# Tuning a minibinder against a Gp138 N-terminal domain-containing protein

The target is a phage protein Gp138 N-terminal domain-containing protein from Peptoniphilaceae, and the sequence used may be just one of its domains.

Target sequence: MREQANRHANNFFEDFKKNIAGETNVCKMAKVVKFYPETMKVDVMPLPSEDNSMIINVPVATVRSKDFLIYYPLEADDIVILIFADNDTDNILLGEDSIETERGHDISDCICIGGITLLNDSLEVEEKDALVMQNISNTASITIKKDGDIKIKAKNFKVEAERIDLN

The binder is a helical minibinder of 79 residues.

Starting design: PSEKFRRQSRRWVRIARQRVREMRHDPNPDLDYQDFVLRYLEGELDMVRDLGLEDAELRRLRDQARELLRQVEEIRRRQ

Computed backbone of the complex, before any changes:
Amino acid sequence: MREQANRHANNFFEDFKKNIAGETNVCKMAKVVKFYPETMKVDVMPLPSEDNSMIINVPVATVRSKDFLIYYPLEADDIVILIFADNDTDNILLGEDSIETERGHDISDCICIGGITLLNDSLEVEEKDALVMQNISNTASITIKKDGDIKIKAKNFKVEAERIDLN
Amino acid sequence: PSEKFRRQSRRWVRIARQRVREMRHDPNPDLDYQDFVLRYLEGELDMVRDLGLEDAELRRLRDQARELLRQVEEIRRRQ
């Protein structure tokens, strides 16, 4: 009797855990549909698209602080990651230190992190053992090497400065 | 329909309304894309209606999505 009652309780608990896990958004891969650079927002289709609905106006996480930004656009068909917050993000995204609702791991509280190099994509990095910023076609790059050299490769190179000091 | 679906639908209508307002002042709005987004939302809400699960809130949201679609067409005709 006690062993059978424990088995019934365990089955109910395991079924309950499965239902919660299935409704708890943590992370999804998605495809970019439209990017809005003026607001750093993106419309995305979580993958596989047949099992998901489009999510619009998703904030894009970038390397940013108060006074600095590394910006690059996302483009249609880019593959990105969606991270779903533990709690309601509405007020926090307005700059407020509060949570308005009880929702958690909700589909509407996601942040976009992108983009992912696909497994079949080949990547030609200017210098594999260096810090590199480049376009994918590798026709323009800025490379900082371990030995202290900086290399700039470009079709055209324009400098706007009040002063340039060269040795 | 789940509360998550209701929240997402309310969020969509709110964002779409703001986008339509912005398009009225945009010299080159992407009308075809916003039409697609609104039809996507309408299609989701029509499915709920067709399954007999629509309530007063979801019907109001569907009517608002349709009104926003009419506004997109009005903007298109003025171009």

The site includes a strand surface carrying target Val33, Lys34, Tyr36, Asp43 and Met45, and a partly hydrophobic loop from Asn52 to Val58. Nearby lie a helical stretch near the target's N-terminus and a second loop bearing Arg103 and Asp106. The binder approaches with its first two helices.

All structures and outcomes here are computed predictions, and real binding may differ. Each mutant is built on the best design so far, called the current lead, and compared with it.

## Lys4→Leu/Arg7→Ile/Arg11→Gln/Arg19→Val

Binder Lys4 hydrogen-bonds to the backbone of target Glu23, and Arg11 to that of target Ile56 and Asn57. Binder Arg7 forms a salt bridge with target Asp106, while Arg19 pairs with target Asp43 and both packs against and hydrogen-bonds to Tyr36.

For binding, this set is predicted to be severely detrimental. No reliable pose emerges. Stripping four positive side chains probably removes too many polar anchors, though their shares cannot be separated.

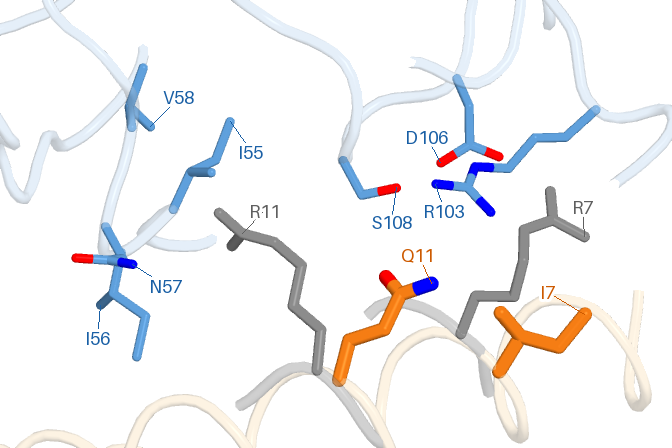
Arg11→Gln and Arg7→Ile, overlaid on the earlier pose near target Ile56, Asn57, Arg103 and Asp106, with old side chains gray, new ones orange and target residues blue. These views use one predicted model apiece and draw its polar contacts as dashes; only those that persist from model to model count as bonds in the text.

## Arg19→Asn

This mutant changes only the binder arginine that engages target Tyr36 and Asp43.

With asparagine here, the target is expected to find a far looser partner. The binder cannot be placed with confidence. Asparagine is polar, but presumably lacks the reach and charge to serve both target residues.

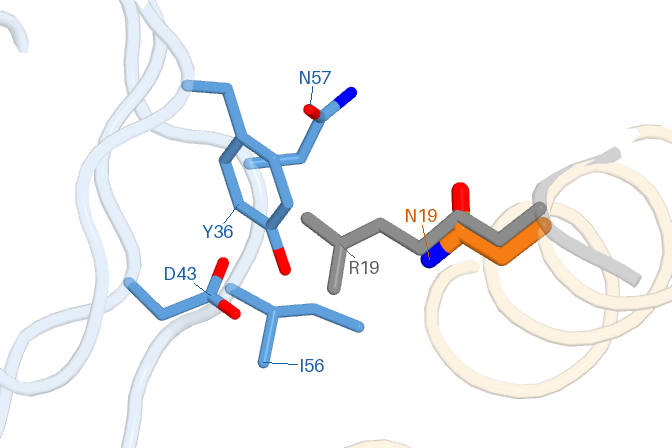
Arg19→Asn beside target Tyr36 and Asp43.

## Lys4→Gly

Binder Lys4, near the start of helix 1, donates a hydrogen bond to the backbone of target Glu23.

The predicted binding outlook is positive, and this mutant becomes the current lead. Gly4 only grazes target Ile107, so new contacts do not explain the gain. Perhaps accommodating the long lysine costs more than its hydrogen bond returns.

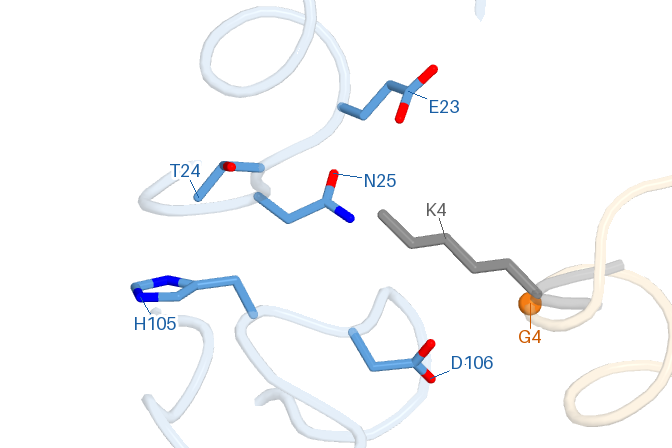
Lys4→Gly near target Glu23, Thr24 and Asp106.

## Arg19→Ala

Alanine trims the binder side chain that meets target Tyr36 and Asp43 to a methyl group.

Binding would probably be badly compromised. Again the prediction settles on no trustworthy pose. The failure of both a polar and a small nonpolar replacement suggests that arginine's own interactions matter.

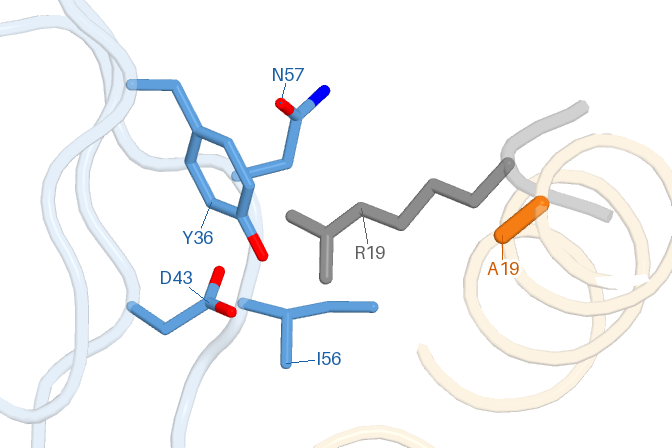
Arg19→Ala beside target Tyr36 and Asp43.

## Gln8→Tyr/Arg11→Gly/Trp12→Phe/Gln34→Ile

Binder Gln8 brushes target Ile55, Ile107 and Ser108, and Trp12 rests on target Met54 and Ile56. Binder Arg11 hydrogen-bonds to the target loop backbone, and Gln34 to target Tyr36.

The combination is predicted to be neutral for binding and is not kept. The pose shifts, with binder Tyr8 contacting target Ile20, Ser53 and Ile107 and hydrogen-bonding to the Met54 backbone. Binder Phe12 retains the tryptophan's partners, while Gly11 and Ile34 make no lasting contact. Gains and losses may cancel.

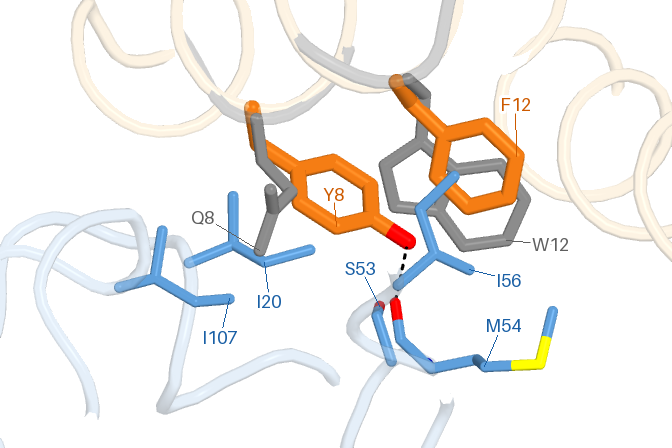
Gln8→Tyr and Trp12→Phe near target Ile20, Ser53, Met54, Ile56 and Ile107, with the old binder overlaid on the new pose.

## Trp12→Phe

On its own, this change shrinks the binder ring lying against target Met54 and Ile56.

The target is expected to find this a tighter partner, and it becomes the current lead. Binder Phe12 packs against target Ile56 and adds no new partner. A single ring may simply fit this hydrophobic spot better than the broader indole.

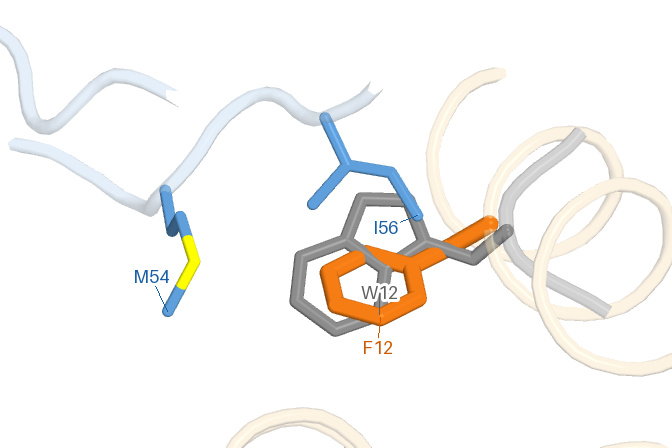
Trp12→Phe against target Met54 and Ile56.

## Arg7→Ile/Gln8→Val/Ile15→His/Tyr33→Trp

Binder Arg7 pairs with target Asp106, Gln8 skims both target loops, and Ile15 rests on target Ile56 and Asn57. Binder Tyr33 lies against target Val33 and Lys34 and hydrogen-bonds to Asp43.

The computed outlook is strongly negative, with no dependable pose. Losing the salt bridge, losing the tyrosine hydroxyl or putting polar histidine against an isoleucine could each contribute.

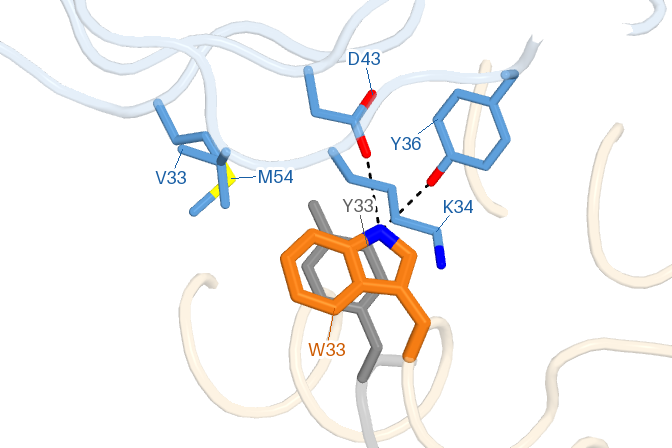
Tyr33→Trp near target Val33, Lys34 and Asp43.

## Gln8→Tyr

Binder Gln8 makes only glancing contact with target Met54, Ile55, Ile56, Ile107 and Ser108.

Binding would probably be about the same, so the lead stands. Binder Tyr8 packs against target Ile20, Ser53 and Ile107 and hydrogen-bonds to the Met54 backbone. Binder Ser2 also reaches target Ala21, and Phe5 reaches target Phe13 and Ile20. Why this added contact brings no benefit is unclear.

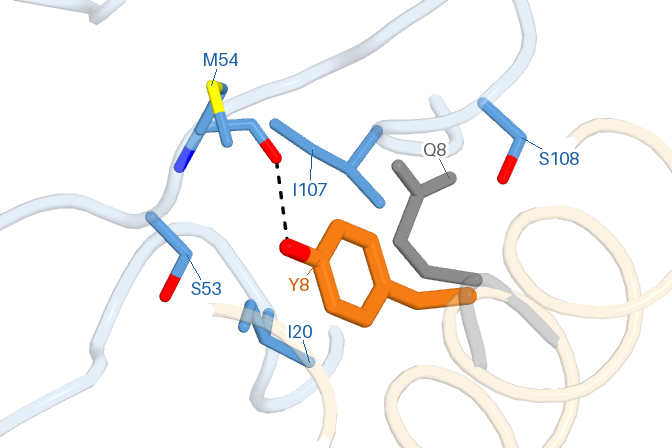
Gln8→Tyr near target Ile20, Ser53, Met54 and Ile107, with the old binder overlaid on the new pose.

## Arg7→Tyr/Ile15→Phe/Tyr33→Asn/Glu44→Gln

Binder Arg7 pairs with target Asp106 while lying close to the like-charged Arg103, and Ile15 covers target Ile56 and Asn57. Binder Tyr33 hydrogen-bonds to target Asp43, and Glu44 to target Ser53.

These changes are predicted to be highly detrimental. Binder Tyr7 trades the salt bridge for a hydrogen bond to target Asp90, and Asn33 gives up target Val33 and Asp43 while bonding to Tyr36. Binder Phe15 and Gln44 keep their partners. That makes positions 7 and 33 the likelier culprits, though neither is isolated.

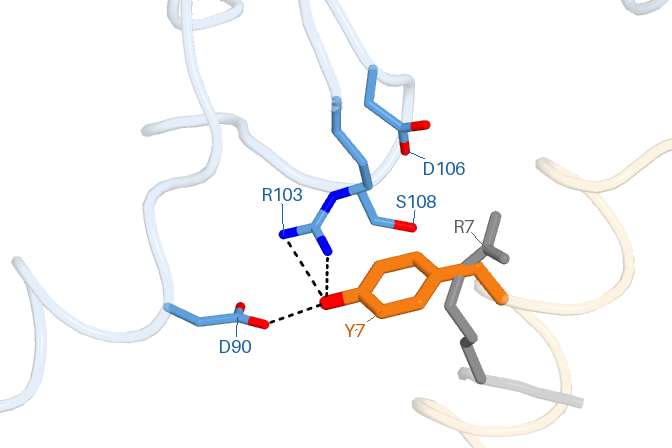
Arg7→Tyr among target Asp90, Arg103, Asp106 and Ser108.

## Asp30→Tyr

Binder Asp30, in the loop before helix 2, forms a salt bridge with target Lys34.

The target is expected to find this mutant a looser partner. Binder Tyr30 leans on target Lys34 and Tyr36, but that packing apparently cannot replace the charge pairing.

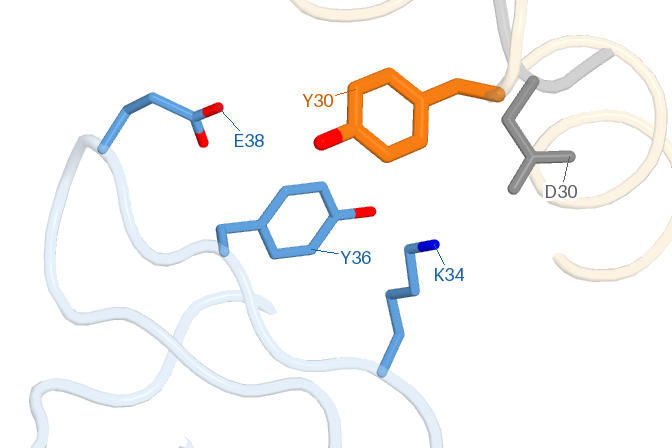
Asp30→Tyr beside target Lys34 and Tyr36.

## Phe12→Tyr/Asp30→Asn/Tyr33→Ser/Gln34→Glu

Binder Phe12 rests on target Ile56. Binder Asp30, Tyr33 and Gln34 hold the strand surface through target Lys34, Asp43 and Tyr36, respectively.

The predicted outlook is very poor. Binder Tyr12 still meets target Ile56, but Asn30 hardly reaches target Lys34, Ser33 keeps only its packing on that lysine, and Glu34 has no stable partner. Losing three neighboring polar links probably explains the drop.

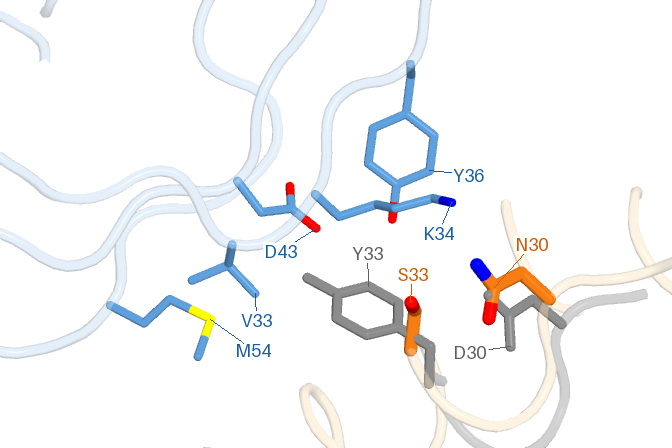
Tyr33→Ser and Asp30→Asn near target Val33, Lys34, Tyr36 and Asp43.

## Phe12→Leu

An aliphatic side chain replaces the binder ring that sits on target Ile56.

Binding would probably be compromised. Binder Leu12 still touches target Ile56, and binder Tyr33 and Val37 gain packing on target Asp43 and Met54, respectively. The contacts do not explain the loss, but a flat ring may cover this surface better than branched leucine.

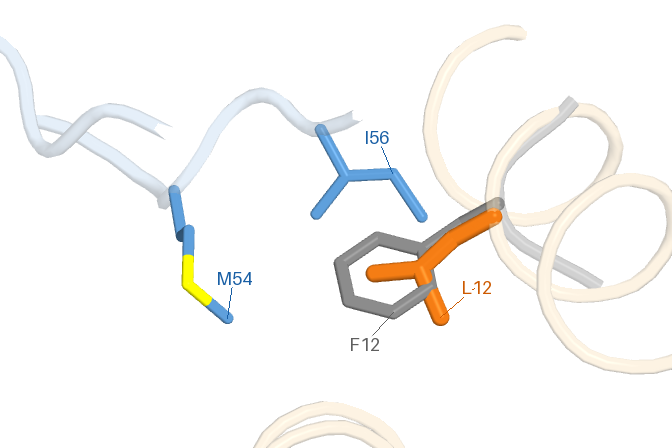
Phe12→Leu against target Met54 and Ile56.

## Gly4→Lys/Val20→Leu/Asp35→Glu/Leu38→Ile

Binder Gly4 sits just within reach of target Asp106 and Ile107. The other three residues have no consistent contact with the target.

For binding, the set is predicted to be detrimental. Binder Lys4 regains its hydrogen bond to the target Glu23 backbone, and the other new side chains stay clear of the target. The result fits the earlier preference for glycine, although those three changes could also act indirectly.

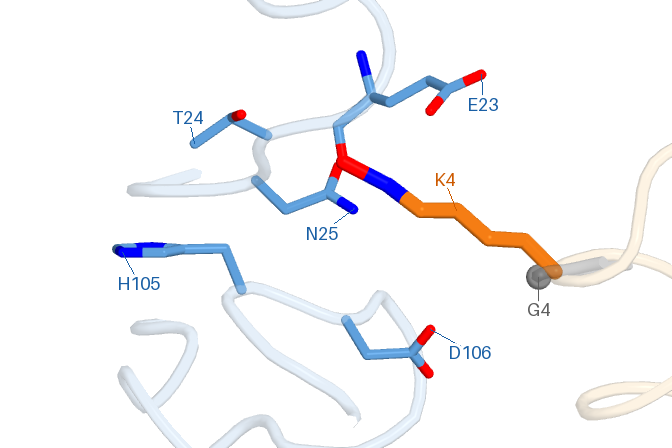
Gly4→Lys near target Glu23, Thr24 and Asp106.

## Glu44→Thr

Binder Glu44 reaches from helix 2 to touch and hydrogen-bond to target Ser53.

With threonine here, the target is expected to find a looser partner. Binder Thr44 loses hold of the target, probably because it is too short to bridge the gap.

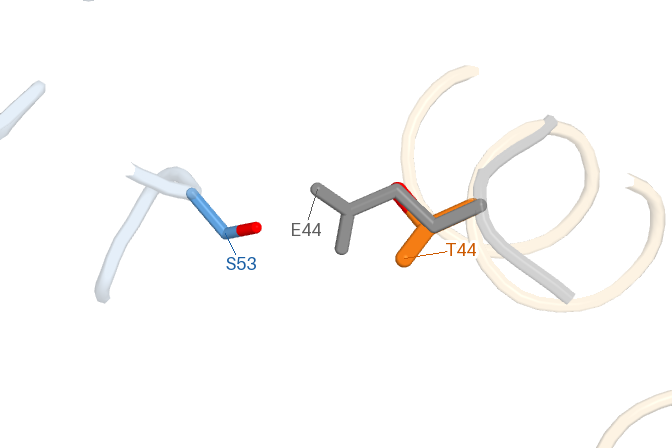
Glu44→Thr beside target Ser53.

## Arg19→Ala

This change returns in the current lead, where binder Arg19 still engages target Tyr36 and Asp43.

The computed outlook is strongly negative. A pose is found this time, but binder Ala19 makes no sustained contact, and binder Gln34 also loses its hydrogen bond to target Tyr36. The arginine may help organize the interactions around it.

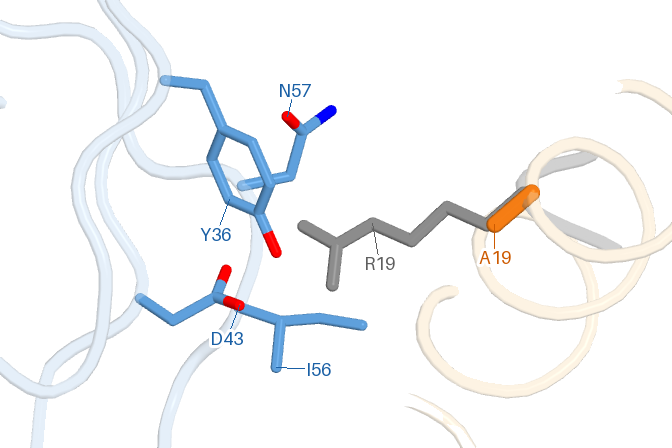
Arg19→Ala next to target Tyr36 and Asp43.

## Ile15→Val/Asp35→Glu/Val37→Ser/Leu58→Ile

Binder Ile15 packs against target Ile56 and Asn57, and Val37 lightly touches target Asp43, Met54 and Ile56. Binder Asp35 and Leu58 lie outside the interface.

Binding would probably be little affected, and the lead stays. Binder Val15 keeps both partners, Ser37 grazes target Met54, and Gln34 loses its bond to target Tyr36. Valine seems to supply enough hydrophobic surface at position 15.

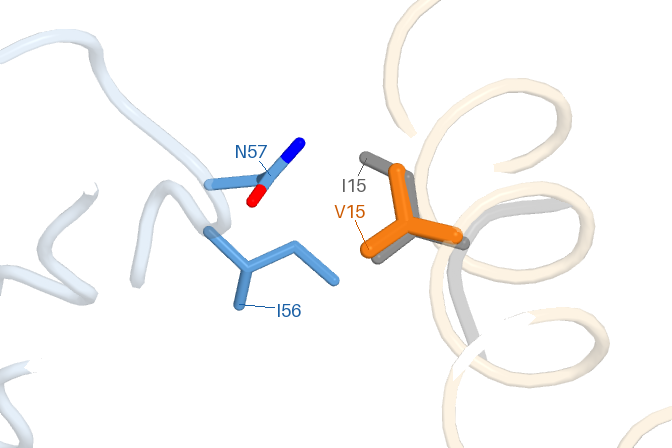
Ile15→Val against target Ile56 and Asn57.

## Ser2→Thr/Gln8→Tyr/Met23→Ala/Leu51→Thr

Of these binder residues, only Gln8 touches the target, skimming the loops around target Met54 and Ile107.

The set is predicted to be beneficial and becomes the current lead. Binder Tyr8 again packs against target Ile20, Ser53 and Ile107 and bonds to the Met54 backbone. Binder Thr51 meets target Ala9, Thr2 grazes target Phe13, and Ala23 stays out of contact.

Elsewhere, binder Pro1 and Phe5 settle on target Phe13 and Ile20, respectively. Binder Glu44 gains a salt bridge with target Lys17, and Arg7 no longer crowds target Arg103. Since Tyr8 alone is neutral, the gain likely needs at least one companion change, perhaps through a better fit to the target's helix.

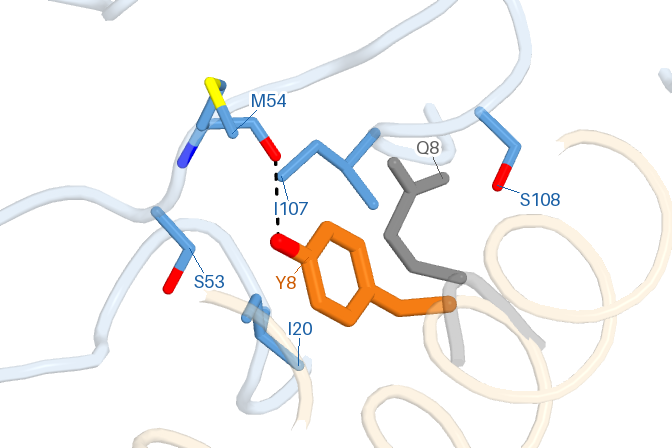
Gln8→Tyr among target Ile20, Ser53, Met54 and Ile107, with the old binder overlaid on the new pose.

## Phe12→Tyr

This change adds a hydroxyl to binder Phe12, which now rests on target Met54 and Ile56.

The target is expected to find an essentially unchanged partner, so phenylalanine stays. Binder Tyr12 packs against target Ile56 without forming a hydrogen bond. Binder Met47 gains contact with target Phe16, while Pro1 loses target Phe13. The shared six-membered ring appears to be what counts.

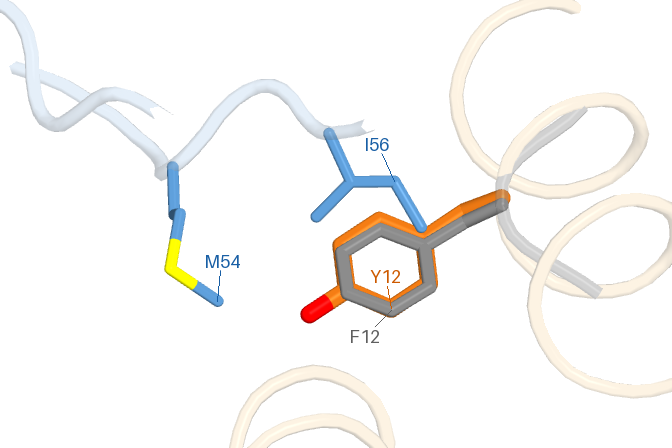
Phe12→Tyr against target Met54 and Ile56.

## The final design

The best design carries Ser2→Thr/Lys4→Gly/Gln8→Tyr/Trp12→Phe/Met23→Ala/Leu51→Thr. It is predicted to bind far better than the start, with a confidently modelled interface.

Final sequence: PTEGFRRYSRRFVRIARQRVREARHDPNPDLDYQDFVLRYLEGELDMVRDTGLEDAELRRLRDQARELLRQVEEIRRRQ

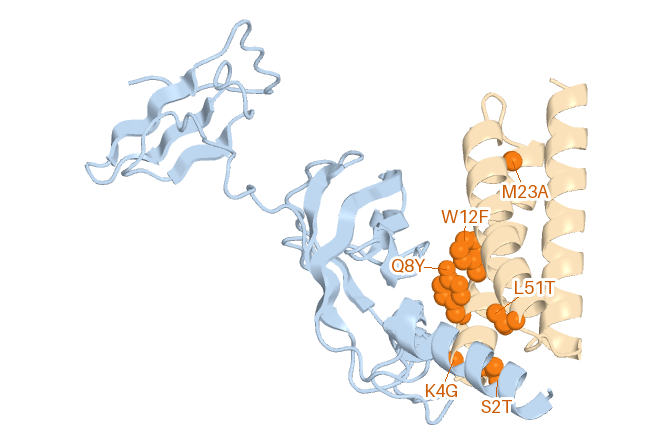
The final complex, with the target pale blue, the binder pale orange and side chains that differ from the start as orange spheres.

## What this target wants from a binder

The predictions most clearly favor arginine at binder position 19, facing target Tyr36 and Asp43. They also favor an acid at 30 for target Lys34 and a long polar side chain at 44 for target Ser53, where glutamate can also reach Lys17. Binder Arg7 and Tyr33 look worth keeping for target Asp106 and Asp43, although they change only in groups.

Over target Met54 and Ile56, the predictions prefer phenylalanine or tyrosine at binder position 12, with isoleucine or valine at 15. Binder Phe36 and Tyr40, both untested, complete the cover on target Met54. Glycine is favored over lysine at binder position 4. Binder Tyr8 and Thr51 extend the interface toward the target's helix, but are predicted to help only as part of a set.

The changes to avoid, by these predictions, are shortening binder residues 19 or 44, trading the Asp30 salt bridge for packing, and placing leucine or tryptophan at position 12.